The starting design is a 63-residue minibinder with two helices joined by a loop, set against a largely helical face of molybdenum cofactor biosynthesis protein B from Myxococcia. All structures and effects on binding described here are inferred by computation, and none has been observed in an experiment.

Target sequence: MPEKESEHGGHAGARHGDASPAHRGHHHRKAAPDRVPTLVVTVSDTRTLETDTGGALVESMLREAGQPVVARRIVPDEPEAIRRALDEAIGDPGCRAVVFTGGTGVAPRDVTPDTIEPLLERVVPGFGELFRMLSYEDIGSAALLSRALAGLSAGKVVFVIPGSRGAVRLALEKLILPELGHLAGEAVKLR

Starting binder sequence: QFSEEELERIIEFARKLRRKILEEYRGGKALWSDYYFKLFMEEYEKFVKSLEEKIRRLRRRRQ

The binder's first helix runs beside target P125 and E129. Its loop lays L31 among target R122, V124, L152 and E186, while S33 hydrogen-bonds to target E179. The second helix stretches from target K174 and L175, over the nonpolar L130, M133 and L134, to Y136 and E137. Changes are always made in the binder, and any residue numbered above 63 belongs to the target.

## Round 1: The loop and second helix

A30V, Y35M and L39M together are expected to reduce affinity sharply. The variant cannot be placed reliably on the target, so only the old contacts offer clues. A30 merely grazes R122, L39 rests on L130 and L134, and Y35 lies against K174, P178 and E179 while hydrogen-bonding to the K174 backbone. Methionine lacks tyrosine's ring and hydroxyl, which may be part of the cost. The starting design stays.

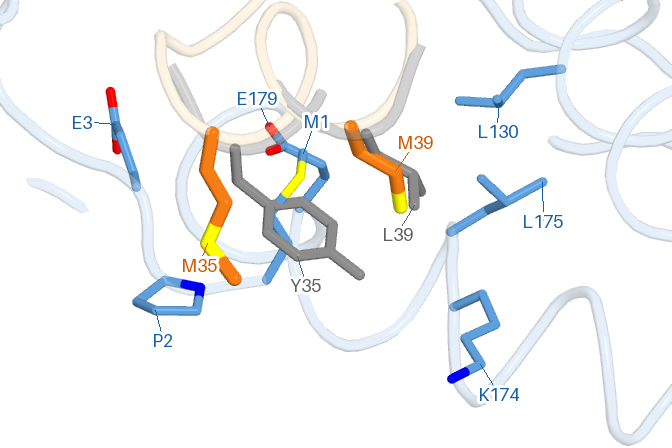
L39M and Y35M near target L130, K174, L175 and E179, with old side chains in gray, new ones in orange and target residues in blue. These views use one predicted model apiece and draw its polar contacts as dashes; some don't hold up in repeat predictions, and the text doesn't count them.

## Round 2: Beta-branched side chains

With S33T and L39I, the design is far inferior by the score, and its position on the target becomes uncertain. Both changes look conservative, but each puts a branch next to the backbone. That could disturb the fit of S33 between E179 and H182, or of L39 against L130 and L134. Neither is kept.

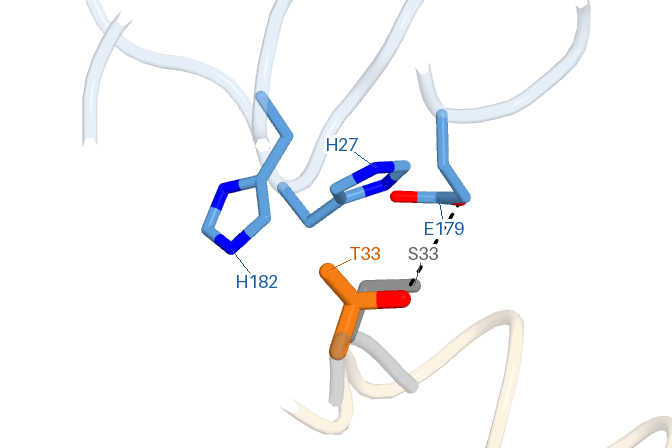
S33T beside target E179 and H182.

## Round 3: Positions 2, 13, 33 and 35

The combination F2Y, F13M, S33N and Y35D is expected to reduce affinity greatly. No dependable binding arrangement emerges. F2 originally touches S141 and L144 from the binder's N-terminus, F13 meets E129, and S33 bonds to E179. Aspartate at 35 would remove a ring and bring negative charge near E179, a plausible liability, though any of these changes could be responsible. All are dropped.

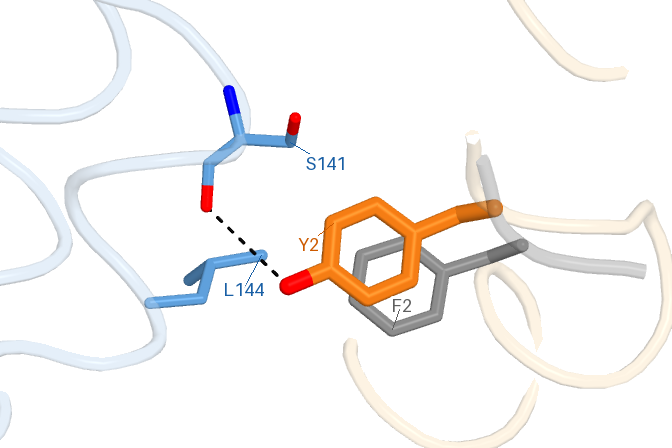
F2Y near target S141 and L144.

## Round 4: Positions 32, 36 and 46

W32A, Y36F and K46R are expected to enhance affinity, and this variant becomes the best design so far. The binder shifts on the target. A32 gives up tryptophan's contact and backbone hydrogen bond with P125. F36 lacks the hydroxyl to bond with the L175 backbone, but settles among V124, F127 and L130, nonpolar surroundings that suit a plain phenyl ring. R46 preserves the salt bridge to E137.

Backbone hydrogen bonds now link both S33 and F36 to E179, and L31 reaches L183, although Y35 leaves E179. The gain may come from this reseating as a whole.

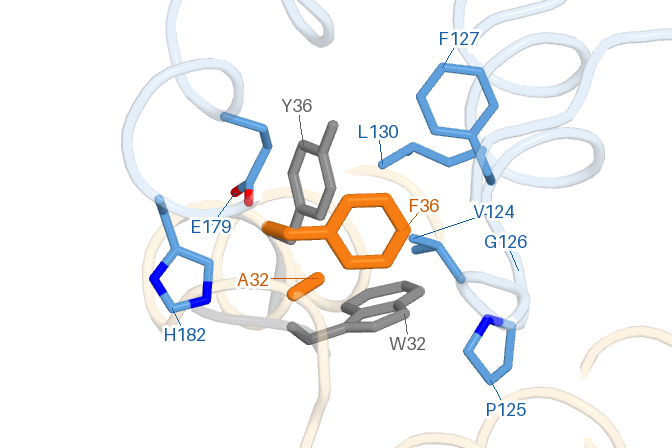
Y36F and W32A among target V124, P125, F127, L130, E179 and H182.

## Round 5: Positions 24, 31, 39 and 43

By the score, E24K, L31A, L39V and E43D give a far inferior design, which is discarded. The model finds no convincing placement for it. Alanine could hardly fill the space L31 occupies among R122, V124, L152, L183 and E186, and valine shortens the reach from 39 toward L130. Meanwhile, D43 retains a negative charge at a position near E137, and K24 reverses the charge beside P125.

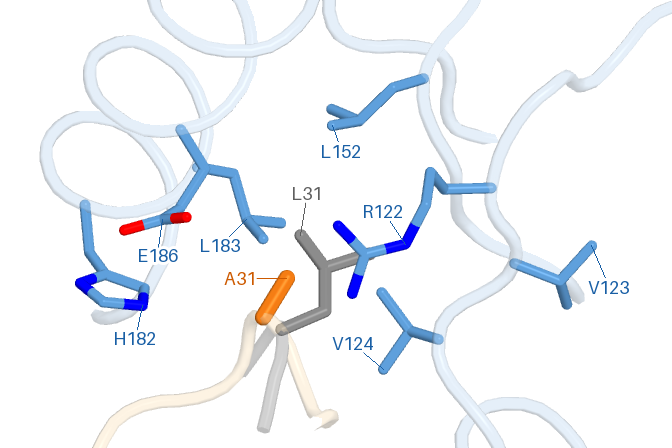
L31A near target R122, V124, L152 and L183, with the variant laid onto the earlier design's pose.

## Round 6: Neighboring helical turns

Pairing L39D with E43W is expected to reduce affinity by a wide margin, and the pair is set aside. With no trustworthy complex to inspect, the explanation rests on chemistry. Aspartate would press a charge against the nonpolar L130, where shedding its water is costly. Tryptophan may be too large for the place E43 holds beside L130 and L134.

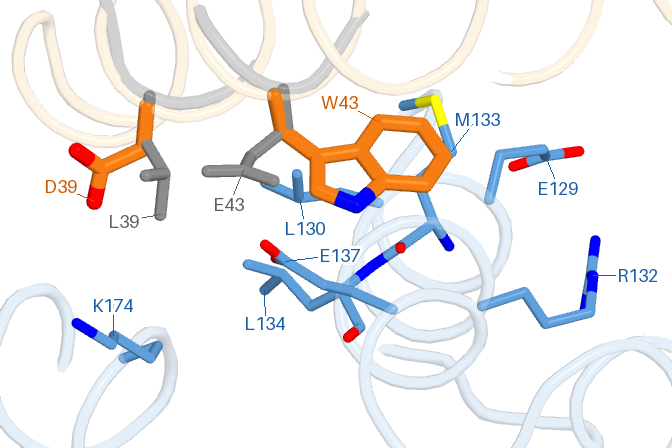
E43W and L39D near target L130, M133, L134 and E137, with the variant laid onto the earlier design's pose.

## Round 7: A ring on each helix

F13Y and Y44H make the design superior by the score, and both carry forward. F13 only brushes E129, whereas Y13 lies against it and forms a hydrogen bond, the hydroxyl being a natural donor for a carboxylate. On the second helix, the smaller H44 makes fuller contact with M133 than Y44 does. Either improvement, or both, could account for the result.

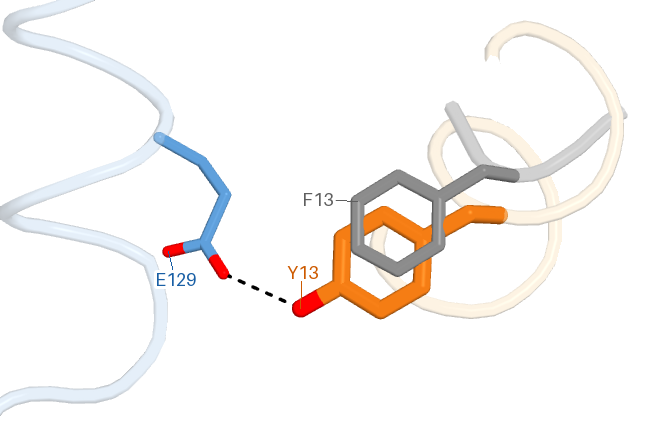
F13Y beside target E129.

## Round 8: Positions 31, 43, 47 and 51

L31A, E43Y, F47Y and L51Q are expected to reduce affinity steeply, so the round 7 design remains in place. The binder again lacks a well-defined position. Besides truncating L31 and putting a ring at 43, the set adds polar groups where F47 covers M133, Y136 and L144 and where L51 meets Y136. Lost nonpolar contact is a reasonable, untested explanation.

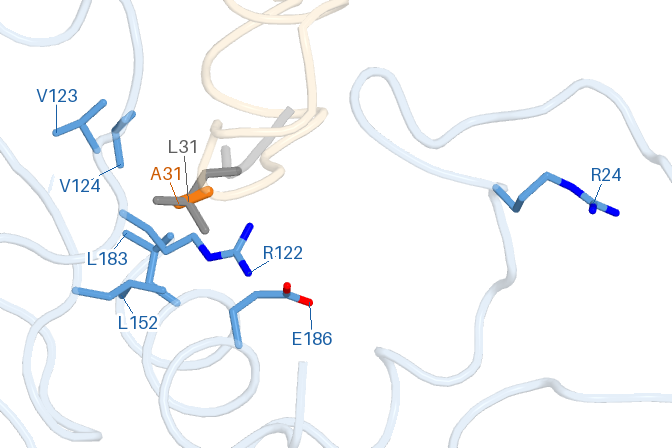
L31A near target R122, V124, L152, L183 and E186.

## Round 9: Position 43 and the C-terminus

The variant carrying E43A and Q63S is expected to enhance affinity and becomes the best design so far. E43 touches L130 and L134 but holds its negative charge close to that of E137. A43 removes this pairing and sits against M133 and L134, and L39 regains contact with L134. Position 63 has no lasting target contact before or after. Relief of repulsion is therefore a plausible reading, although the changes are not tested apart.

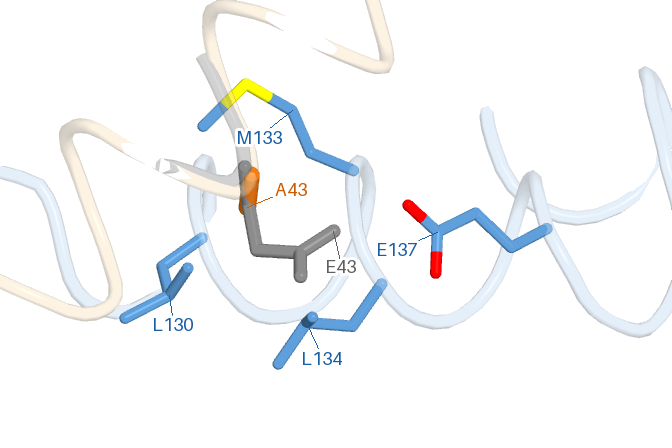
E43A among target L130, M133, L134 and E137.

## Round 10: Positions 17, 39 and 40

L17A, L39F and F40M prove far inferior by the score and are not retained. A17 withdraws from G126 and scarcely reaches E129. M40 touches G126 and L130 but loses phenylalanine's contact with M133, while F39 finds no partners beyond those of leucine. Binder Y25 gains a hydrogen bond to the P125 backbone, yet the bonds from Y35 to K174 and from F36 to E179 disappear, suggesting that the disturbance spreads along the helix.

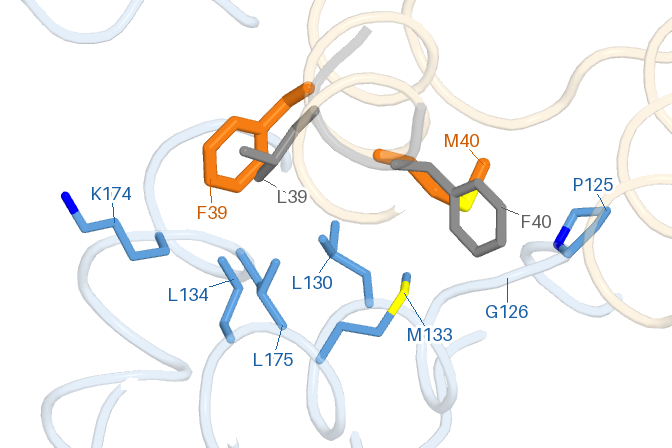
L39F and F40M near target G126, L130, M133, L134 and K174.

## Round 11: Along the second helix

A large reduction in affinity is expected from Y35L, A43Y and F47H, and none is adopted. L35 cannot hydrogen-bond to the K174 backbone and only skims P178. H47, smaller and more polar than phenylalanine, keeps M133 and Y136 but loses L144. Y43 extends to L130 and E137, yet neighboring L39 loses L134, so the added bulk may displace useful packing.

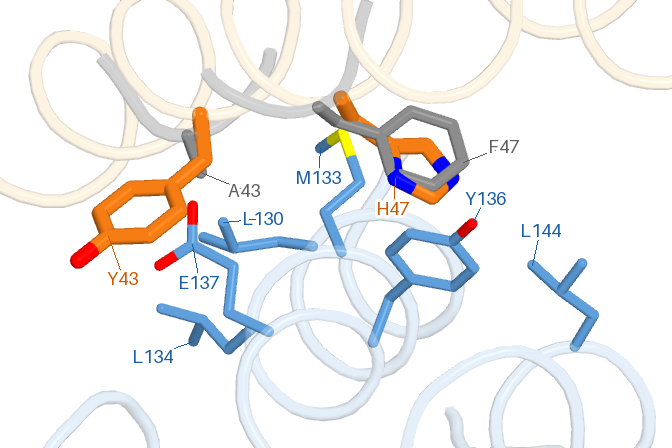
A43Y and F47H near target M133, L134, Y136, E137 and L144.

## Round 12: Positions 2, 14, 21 and 57

With F2L, A14M, I21L and R57E, the design is superior by the score and takes over as the best design so far. The clearest new contact comes from M14, whose long, flexible side chain reaches E129 and M133 where alanine makes no lasting contact. L21 keeps isoleucine's place on P125, L2 largely withdraws from S141 and L144, and position 57 stays clear of the target.

Elsewhere F36 gains side-chain contact with E179, while E24 leaves P125 and A43 leaves L134. The benefit belongs to the set, since no change is isolated.

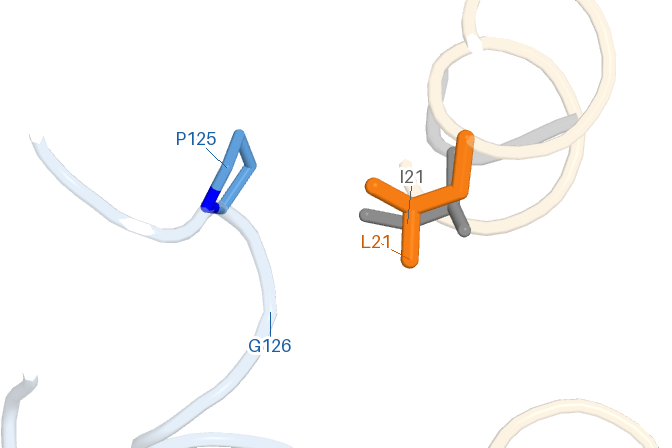
I21L beside target P125 and G126.

## Round 13: Positions 33, 46 and 51

S33Q, R46Q and L51F are expected to reduce affinity, leaving the round 12 design ahead. Q33 trades serine's side-chain hydrogen bond with E179 for one to the P178 backbone. Neutral Q46 cannot form the salt bridge with E137 and hardly reaches it. F51 meets Y136 just as leucine does, so the larger ring brings no evident compensation for those altered polar contacts.

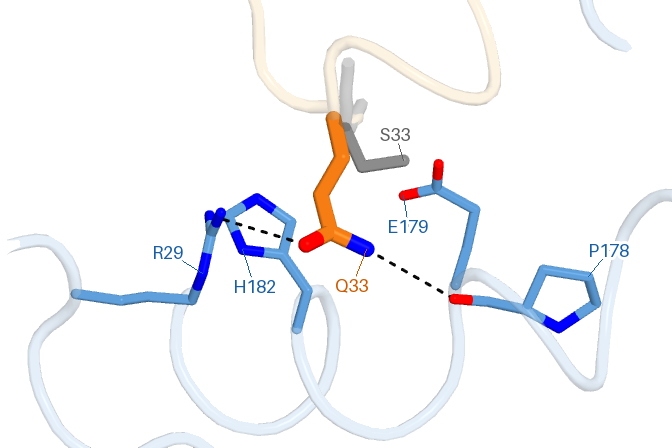
S33Q near target P178, E179 and H182.

## Round 14: Positions 10 and 36

I10L and F36V are expected to leave affinity about the same, and the best design so far is retained. Position 10 stays at the fringe of L144. V36 keeps contact with E179 but loses V124, F127, L130 and the backbone hydrogen bond, and L51 slips off Y136. S33 gains a backbone bond to H182. The contacts do not readily explain why so much can be lost at so little cost.

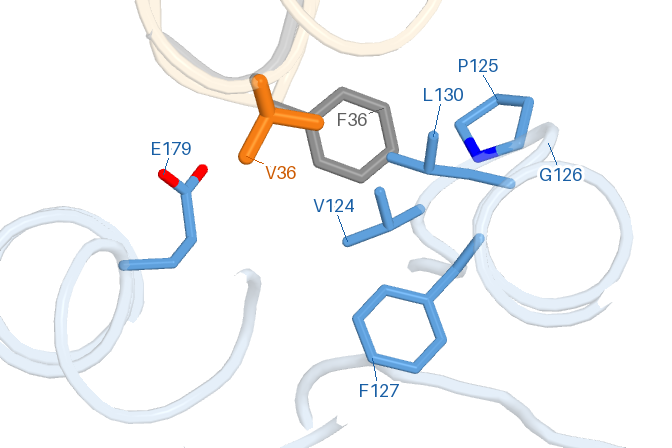
F36V near target V124, F127, L130 and E179.

## Round 15: Side-chain size in the second helix

The set L39W, A43I, F47V and S50K is far inferior by the score and goes no further. Several contacts are added: W39 reaches K174, I43 spreads onto L130 and L134, and K50, replacing a serine at the edge of Y136, forms a salt bridge with E137. However, V47 loses L144, M14 leaves E129, and Y35 loses its bond to K174. Larger side chains at 39 and 43 may gain local contact at the expense of the overall fit.

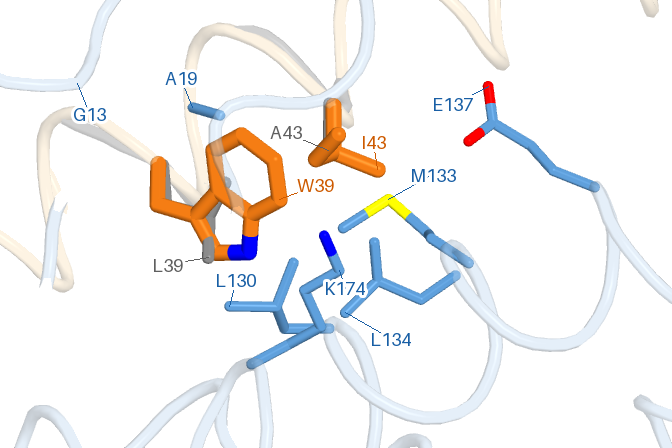
L39W and A43I near target L130, M133, L134 and K174, with the old binder laid onto the new pose.

## Round 16: Positions 17, 31, 35 and 40

Together, L17I, L31I, Y35S and F40M are expected to reduce affinity, and they are rejected. The isoleucines preserve much of what the leucines do: I17 still meets E129, and I31 exchanges E186 for V123. The ring losses look more disruptive, since S35 relinquishes K174 and P178 and M40 again misses M133. Y13 and M14 also loosen from E129, and F36 loses its backbone bond to E179.

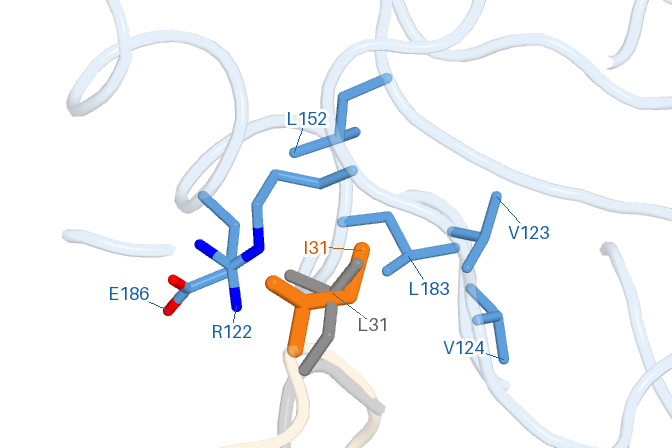
L31I among target R122, V123, V124, L152, L183 and E186.

## Round 17: Positions 44, 46 and 51

H44K, R46I and L51Q yield a design far inferior by the score, so the round 12 sequence stands. K44 maintains contact with M133, but I46 forfeits the salt bridge to E137, as Q46 does in round 13. Q51 replaces nonpolar contact with Y136 by a hydrogen bond, and binder K54 adds another. Such bonds compete with water and may repay little, though the contacts leave the size of the drop unexplained.

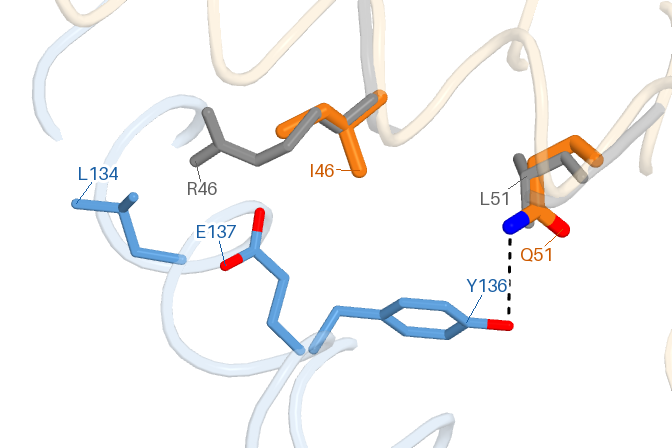
L51Q and R46I near target L134, Y136 and E137.

## Round 18: Positions 40 and 51

F40L with L51E is expected to reduce affinity, and neither is kept. Like methionine, L40 touches G126 and L130 without reaching M133. E51 hydrogen-bonds to Y136 in place of leucine's nonpolar contact. The first helix gains contact with P125 through E24 and Y25, but Y13 and M14 both release E129, an apparently unfavorable exchange.

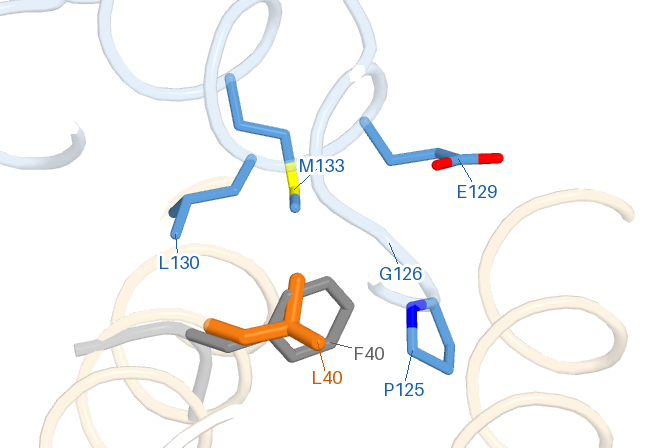
F40L near target G126, L130 and M133.

## What the target favors

The best design overall comes from round 12 and is far superior to the start by the score, with a confidently predicted interface. It carries F2L, F13Y, A14M, I21L, W32A, Y36F, E43A, Y44H, K46R, R57E and Q63S.

Final binder sequence: QLSEEELERIIEYMRKLRRKLLEEYRGGKALASDYFFKLFMEAHERFVKSLEEKIRELRRRRS

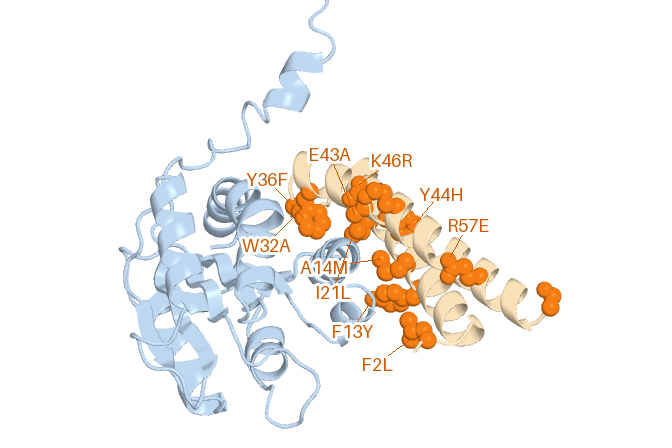
The final complex, with the target in pale blue, the binder in pale orange and side chains that differ from the start as orange spheres.

Because the changes come in groups, preferences at single positions remain inferences. The predictions favor a nonpolar stripe on the second helix: leucine at 39 against L130 and L134, phenylalanines at 40 and 47 reaching M133, and leucine at 51 on Y136. Small, neutral alanine suits 43, with histidine beside it at 44. Phenylalanine fits at 36, although valine appears tolerable. In the loop, the predictions favor leucine at 31, set among V124, L152 and L183.

Around this core, the favored polar partners are serine at 33 for E179, tyrosine at 35 for the K174 backbone, a positive side chain at 46 for E137, and tyrosine at 13 for E129. M14, L17 and L21 complete the first helix's contact with E129, M133 and P125.

The predictions argue against acidic or bulky residues at 43, replacing L39, truncating L31, removing the rings at 35 and 40, and making 47 or 51 more polar. On this surface, added contacts tend not to be rewarded when established ones are lost along the way.